# Designing a minibinder for an Xcc1710-like domain

The target is an Xcc1710-like domain-containing protein from Gammaproteobacteria.

Target sequence: MELIQERPDFDYVLRGADGQRVLVNDQTLTASCIVSPQRLVTAWPVSALAMLTEDTLAPLFDLKPDVILLGTGERQSFPPASVMAAVLGRGIGLEPMTNAACARTYNVLAGEGRKVVAAFVLPG

Starting binder sequence: NRERRRRRIALKLRVARRERRFVRRQRERFLRAGGKDPELREAYKEAVRQFKEAKEEFKEALQ

The two are predicted to dock like this:
């Protein structure tokens, strides 16, 4: 039995993120993306928090998460109240944070086997 | 809500602890390779930066 976490048991590991890019496994993504333990979505057409709606959130809901970590860039921002309501009304936790914090938090929750989805908003 | 706050604080601590373990691993990689590889030195320095940020987030959550 391995005692160190050098080999994660989920497919997509976040190596870092900032206001301009997200490092997933061996790739660098410069457009908004959605990361879960078993799925990577690289074509999420959301380049600002104001573009978040129940419709643009549909790819997140399709992954059936227990919690969504929302990377809002270099600083934490809050999404529109209607977005907060739509996510919470589905019984899903929503945690806005910086992109860097989002990447670190995702790795912990994914490593614990939680149904986590990390969504990163990057400027287009 | 005090229970939600406690869970958030506990999560921030788990994050900081994971980053600390990663620092130790990168330090060992760097030293095992002879302590002169510039790419491994930079990876170690980046791990330290990530750990410092995670520590600050944990401290802020305690406030």
């Amino acid at each position: 039995m391995e005692l160190i976490q050098e080999r994660p048991d989920f497919d997509y590991v976040l190596r870092g993120a900032d206001g301009q890019r997200v490092l997933v496994n061996d790739q660098t993504l410069t457009a908004s993306c959605i990361v879960s333990p078993q799925r990577l979505v690289t074509a999420w057409p959301v380049s600002a928090l104001a573009m978040l709606t129940e419709d643009t959130l549909a790819p997140l809901f399709d992954l059936k998460p227990d919690v969504i970590l929302l990377g809002t860039g270099e600083r934490q921002s809050f999404p529109p109240a209607s977005v907060m309501a739509a996510v919470l009304g589905r019984g899903i936790g929503l945690e806005p944070m910086t992109n860097a914090a989002c990447a670190r938090t995702y790795n912990v929750l994914a490593g614990e086997g939680r149904k986590v989805v990390a969504a990163f908003v990057l400027p287009g | 809500n005090r229970e939600r706050r406690r869970r958030r604080i506990a999560l921030k601590l788990r994050v900081a602890r994971r980053e600390r373990r990663f620092v130790r691993r990168q330090r060992e990689r760097f030293l095992r390779a002879g302590g002169k590889d510039p790419e491994l030195r930079e990876a170690y320095k980046e791990a330290v930066r990530q750990f410092k940020e995670a520590k600050e987030e944990f401290k802020e959550a305690l406030q």

All structures and binding effects here are model predictions, and experiments might show something different.

## Glu53→Ile

What happens when Glu53, on the binder's second helix, becomes isoleucine? By the score, the variant is far inferior to the baseline, the best design so far, which stays as it is. Glu53 forms a salt bridge with target Arg104, and with isoleucine there is no reliable predicted complex. Taking away a charged partner of that arginine is the likely cause.

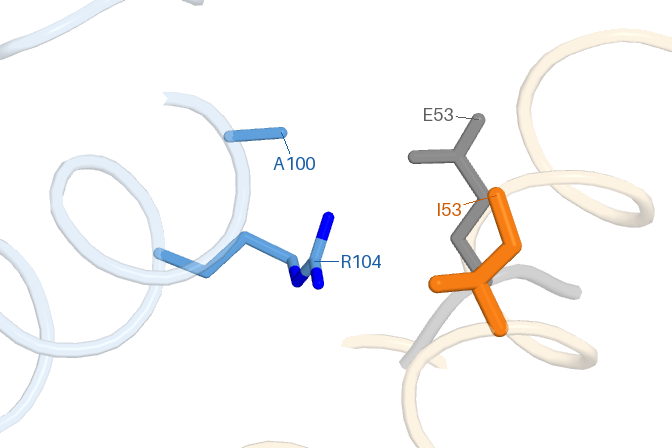
Glu53→Ile with target Ala100 and Arg104, showing the old side chain in gray, the new one in orange and target residues in blue. Throughout, dashed lines are the polar contacts of just the one model drawn; the text follows the consensus of the predictions, so the two can differ.

## Arg25→Met

How does methionine compare with Arg25 on the binder's first helix? The two score about level, so arginine stays. Arg25 has no lasting contact with the target at this stage, while methionine rests against target Ile4 and Gln5. An added contact does not always improve a design.

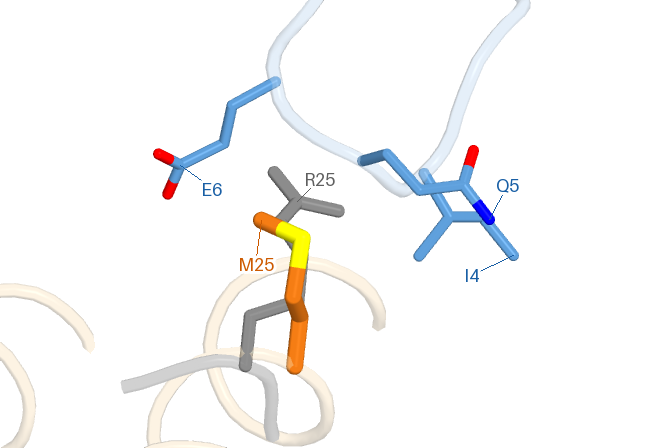
Arg25→Met with target Ile4, Gln5 and Glu6.

## Glu19→Tyr

What does tyrosine do in place of Glu19 on the binder's first helix? This swap is superior by the score and enters the baseline. Glutamate lies against target Arg104 without forming a salt bridge. Tyrosine keeps that contact and also reaches target Ile4 and Val108, nonpolar side chains that probably suit its ring.

Binder Arg18 now packs against target Ile4 and hydrogen-bonds to its backbone, and binder Arg4 meets target Leu88.

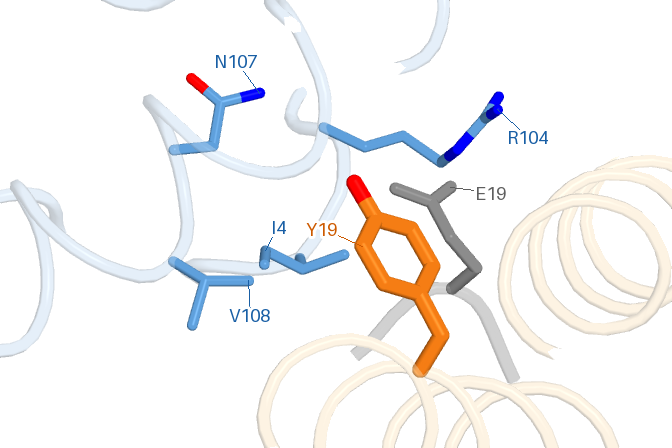
Glu19→Tyr with target Ile4, Arg104, Asn107 and Val108.

## Ala54→Glu

What follows when Ala54, on the binder's second helix, becomes glutamate? The result is far inferior, and alanine remains. Ala54 only grazes target Arg104. An acid might seem a natural partner for that arginine, but the binder adopts another pose, with Glu54 against target Ala81 and hydrogen-bonded to its backbone. The original arrangement may lack room for it.

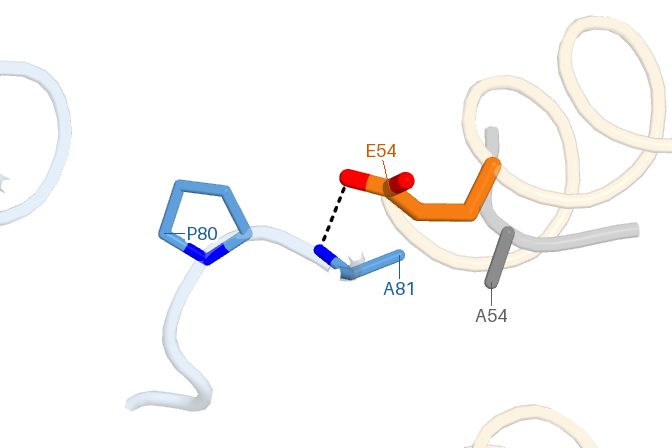
Ala54→Glu with target Pro80 and Ala81, the old binder laid onto the new pose.

## Ala54→Arg

And with arginine at binder position 54? The design is far inferior by the score and is set aside. Alanine's light touch on target Arg104 gives way to a complex that cannot be modelled with confidence. Charge repulsion could contribute, but since both charges fare badly here, size is the simpler shared explanation.

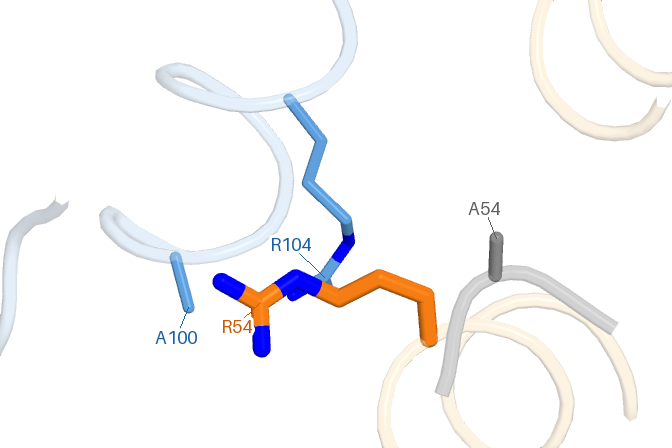
Ala54→Arg with target Ala100 and Arg104, the variant laid onto the earlier design's pose.

## Tyr19→Arg

How does the binder respond to arginine in place of Tyr19? It scores as far inferior, so tyrosine stays. The ring packs against target Ile4, Arg104 and Val108, whereas the arginine variant has no dependable pose. A positive charge is probably a poor match for nonpolar side chains next to another arginine.

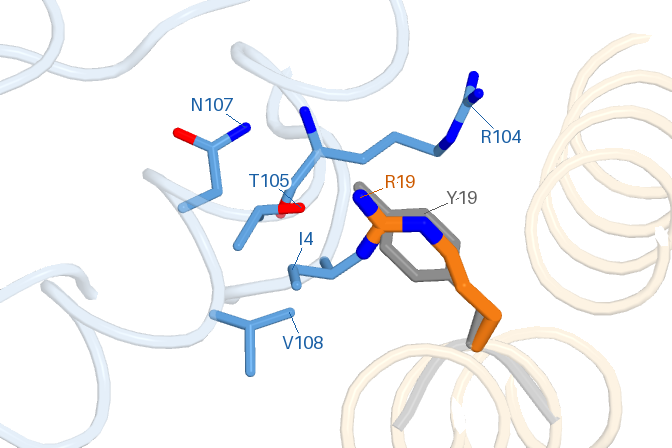
Tyr19→Arg with target Ile4, Arg104, Thr105, Asn107 and Val108, the variant laid onto the earlier design's pose.

## Tyr19→Trp

What about tryptophan at binder position 19? It is inferior by a wide margin and is not kept. The larger ring touches target Leu3 and Arg104 but gives up Ile4 and Val108. Binder Arg18 also loses target Ile4, and binder Arg25 loses a salt bridge that it makes with target Glu6 in the baseline.

New contacts of binder Leu11 with target Glu95 and binder Gln50 with target Leu3 do not compensate. The site seems sensitive to ring shape.

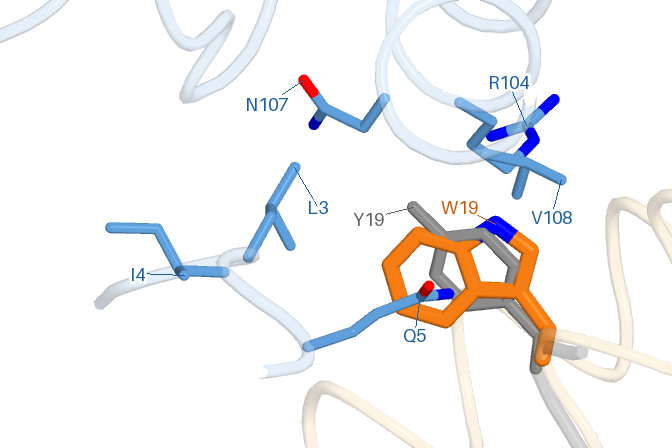
Tyr19→Trp with target Leu3, Ile4, Gln5, Arg104, Asn107 and Val108.

## Arg18→Asn

What comes of changing Arg18, on the binder's first helix, to asparagine? The score marks it as far inferior, and the baseline holds. Arginine packs against target Ile4 and Val108 and hydrogen-bonds to the Ile4 backbone. Asparagine retains only Val108, presumably because it is too short.

Binder Tyr19 loses target Ile4 too, and binder Arg4 leaves target Leu88, though binder Gln50 gains target Leu3. Arg18 and Tyr19 appear to hold Ile4 together.

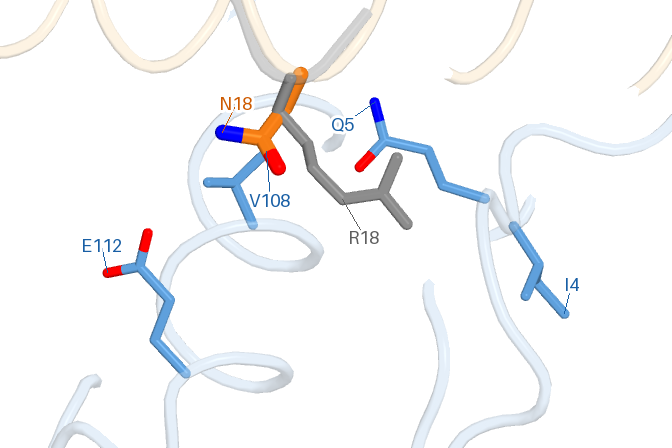
Arg18→Asn with target Ile4, Gln5, Val108 and Glu112.

## Tyr19→His

Where does histidine at binder position 19 leave the design? Far inferior to the baseline, which keeps tyrosine. The smaller, more polar ring contacts target Arg104 but misses Ile4 and Val108. Binder Arg18 trades its hydrogen bond to the target Ile4 backbone for a salt bridge with target Glu112.

Further off, binder Arg4 shifts from target Leu88 to Met84, and binder Leu11 meets target Glu95. As with tryptophan, the lost nonpolar packing probably outweighs the gains.

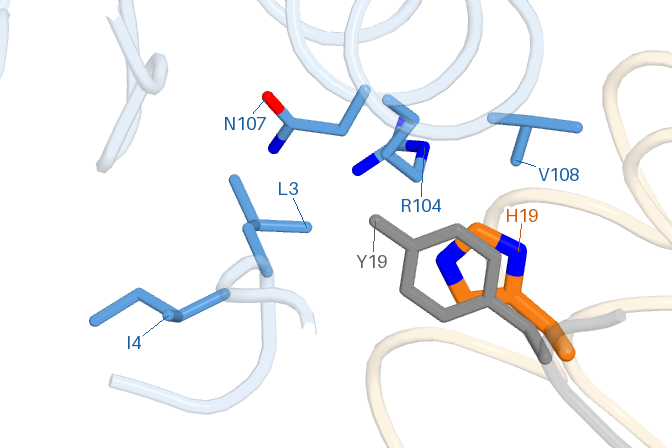
Tyr19→His with target Leu3, Ile4, Arg104, Asn107 and Val108.

## Lys12→Phe

What is the effect of phenylalanine in place of Lys12 on the binder's first helix? This step is far inferior by the score and is dropped. Lysine just brushes target Met97 and Ala101. Phenylalanine ends up against target Ala85, with the binder in a different pose, which suggests that a rigid ring fits the original spot poorly.

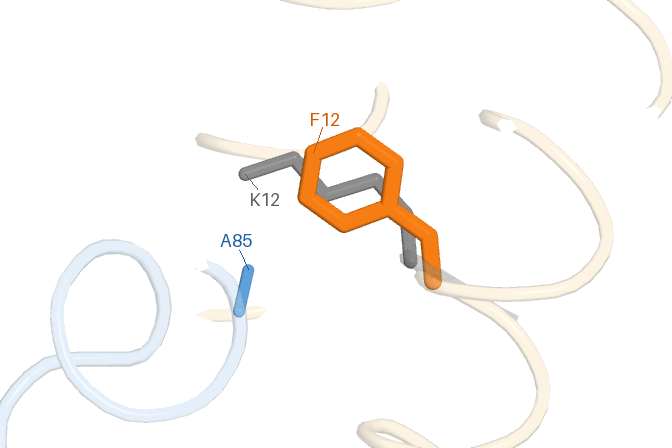
Lys12→Phe with target Ala85, the old binder laid onto the new pose.

## Gln50→Phe

How does phenylalanine fare in place of Gln50 on the binder's second helix? It proves far inferior, and glutamine is retained. Gln50 hydrogen-bonds to target Arg104, while the variant yields no trustworthy pose. The ring removes that bond and may also crowd the area around the arginine.

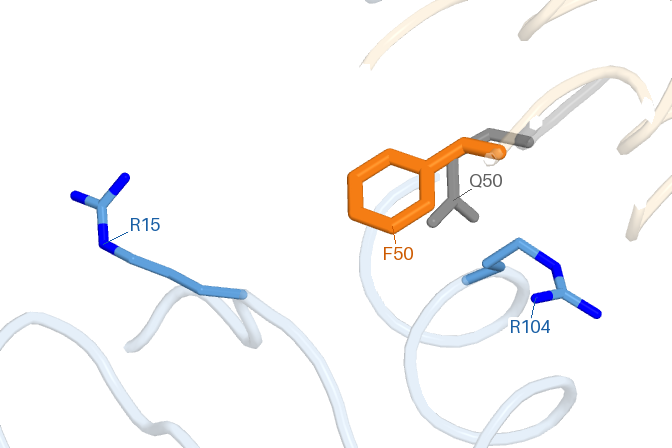
Gln50→Phe with target Arg15 and Arg104.

## Arg8→Lys

What happens if Arg8, on the binder's first helix, becomes lysine? The score is essentially unchanged, and arginine stays. Arg8 forms a salt bridge with target Glu95, whereas lysine has no stable partner and the binder sits differently. The contacts do not explain the tie, and the changed pose makes it weak evidence that the residues are interchangeable.

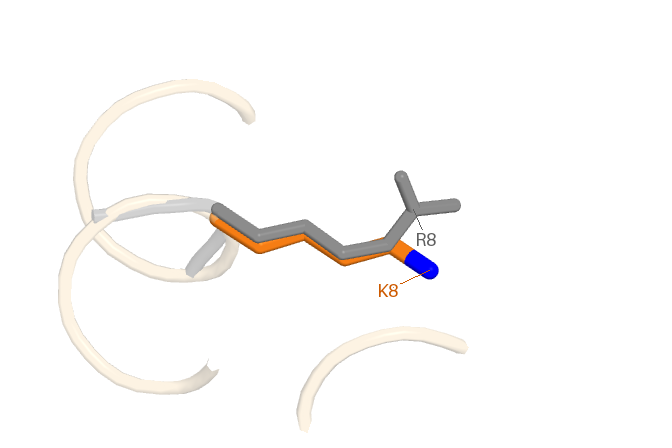
Arg8→Lys, the old binder laid onto the new pose, with no target residue close enough to draw.

## Glu57→Asp

What does shortening Glu57 to aspartate do on the binder's second helix? The variant is superior by the score and becomes the baseline. Both acids form a salt bridge with target Arg104, though aspartate gives up glutamate's packing against target Ala101. Binder Leu11 gains target Glu95, and binder Arg4 loses target Leu88.

The contacts offer no clear reason for the gain. Possibly the shorter side chain holds the same charge pair with less freedom to move.

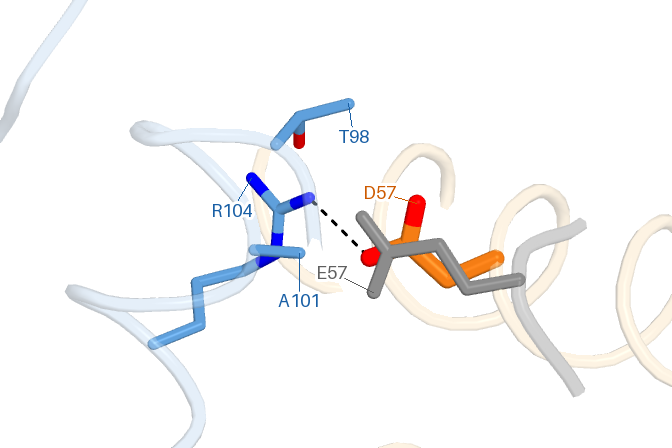
Glu57→Asp with target Thr98, Ala101 and Arg104.

## Gln50→Phe alongside Asp57

How does phenylalanine at binder position 50 fare with Asp57 present? It is inferior, though less sharply than before, and is not adopted. In this baseline Gln50 only skims target Arg104, while phenylalanine packs against target Met1 and Arg104. A lost hydrogen bond therefore cannot explain both results, and an awkward fit for the ring seems likelier.

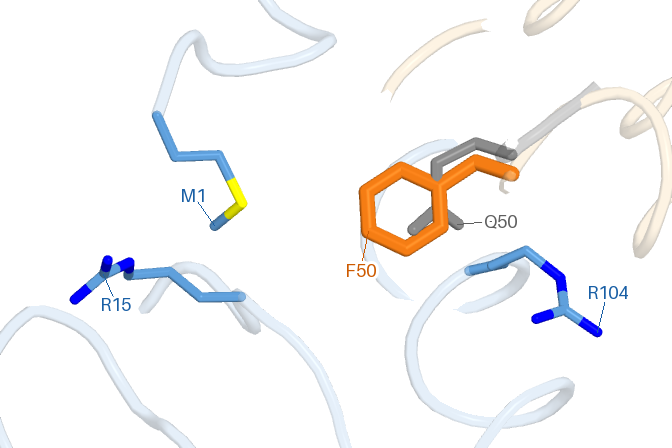
Gln50→Phe with target Met1, Arg15 and Arg104.

## Arg8→His

And histidine in place of the binder's Arg8? Neither is superior by the score, so arginine remains. Here Arg8 hydrogen-bonds to target Gln76. Histidine instead hydrogen-bonds to target Glu95 and leans on Met97, while binder Arg4 picks up target Phe78. One set of contacts seems to substitute for another.

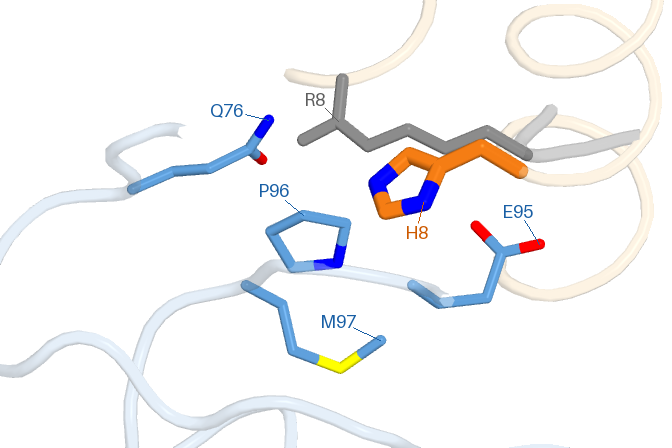
Arg8→His with target Gln76, Glu95, Pro96 and Met97.

## Glu39→Leu

What does leucine do in place of Glu39 on the binder's second helix? It scores on a par with the baseline and is not carried forward. Neither residue keeps up a contact with the target, which probably explains why removing the charge matters so little.

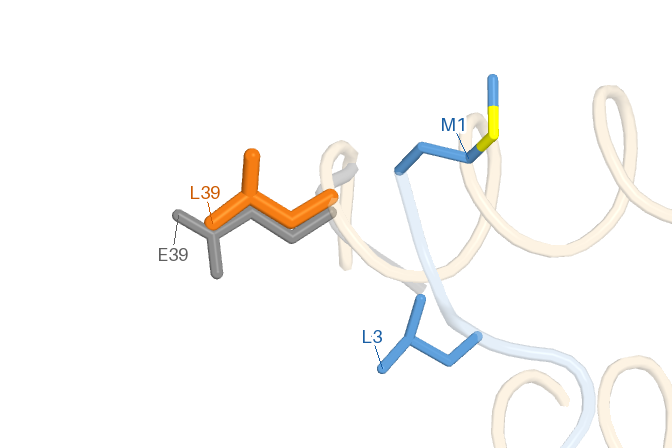
Glu39→Leu with target Met1 and Leu3.

## Gln50→Leu

How does leucine compare with the binder's Gln50? The two are about equal by the score, and glutamine stays. Each makes only glancing contact with target Arg104, and binder Glu53 gains packing against that arginine. Since leucine is tolerated, phenylalanine's trouble probably comes from its bulk or shape more than its nonpolar character.

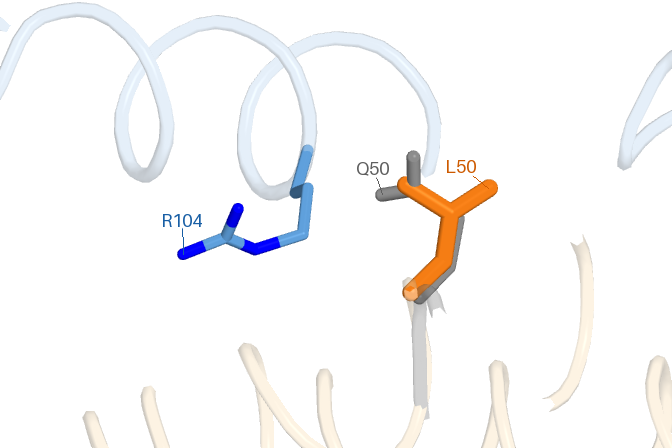
Gln50→Leu with target Arg104.

## Lys12→Met

What results from methionine in place of the binder's Lys12? This swap is superior and joins the baseline. Lysine lightly touches target Met97 and Ala101, and methionine is similarly light on Met97 and Thr105. Binder Asp57 now packs against target Ala101.

The direct contacts say little about the gain. An uncharged chain may suit this fairly nonpolar patch, provided it can flex in a way that phenylalanine cannot.

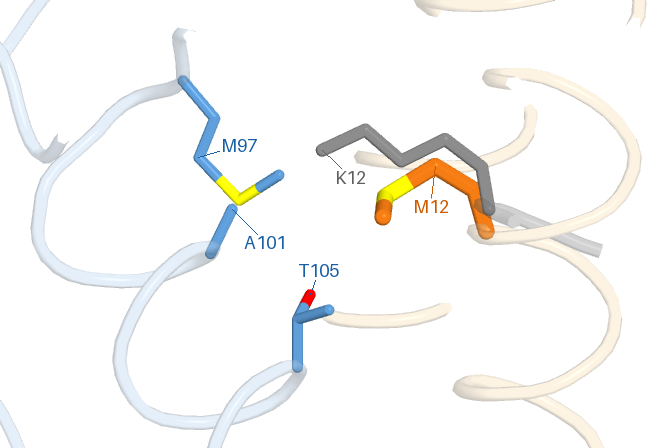
Lys12→Met with target Met97, Ala101 and Thr105.

## Tyr19→Met

What about methionine in place of the binder's Tyr19? It is inferior by the score, so tyrosine stays. Packing against target Ile4, Arg104 and Val108 dwindles to a faint touch on Val108. Binder Phe22 also loses target Leu3, and binder Asp57 loses target Ala101. Nonpolar character alone seems insufficient, since of the residues tried only tyrosine spans this site.

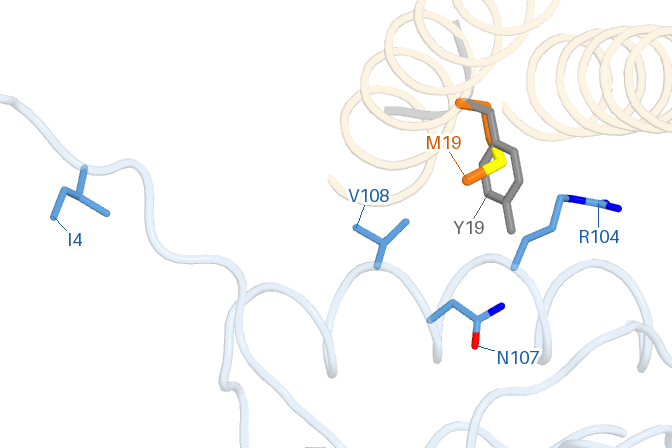
Tyr19→Met with target Ile4, Arg104, Asn107 and Val108.

## The resulting design

The best design carries Glu19→Tyr, Glu57→Asp and Lys12→Met. It is far superior to the start by the score, and its interface is predicted with confidence.

Final binder sequence: NRERRRRRIALMLRVARRYRRFVRRQRERFLRAGGKDPELREAYKEAVRQFKEAKEDFKEALQ

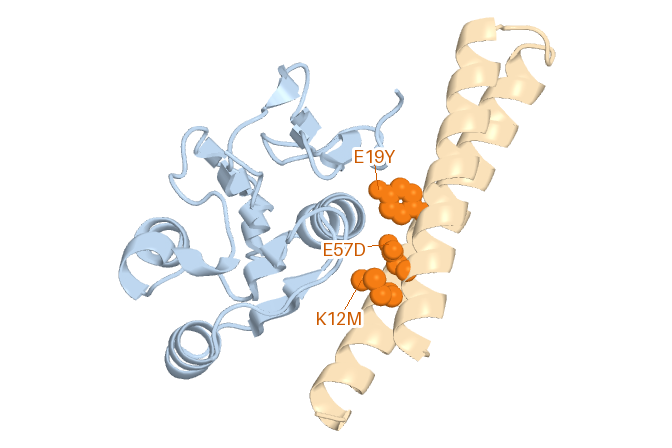
The whole final complex, with the target pale blue, the binder pale orange and side chains that differ from the start as orange spheres.

## What this target wants from a binder

The predictions favor acidic partners for target Arg104. Binder Glu53 and Asp57 form salt bridges with it, and Gln50 adds a hydrogen bond in the final model, although leucine is tolerated there. Neighboring position 54 does best as alanine among the residues tried.

On the binder's first helix, they favor tyrosine at 19 to span target Ile4, Arg104 and Val108, a long arginine at 18 to reach the Ile4 backbone, and flexible, uncharged methionine at 12. Nonpolar Leu11 and Val15 of the binder, both untested, cover target Thr105, with Val15 also meeting Arg104 and Val108.

Around this center, binder Arg7 and Arg8 pair with target Glu95, Arg14 with target Glu112 and Arg29 with target Glu2, while binder Phe22 rests on the target's Glu2, Leu3 and Ile4. Of these binder positions only 8 is varied, and it proves forgiving. The swaps at 25 and 39 also make little difference.

The predictions argue against a nonpolar replacement for binder Glu53, large charged residues at 54, phenylalanine at 12 or 50, a short side chain at 18, and any substitute for Tyr19 that lets go of target Ile4.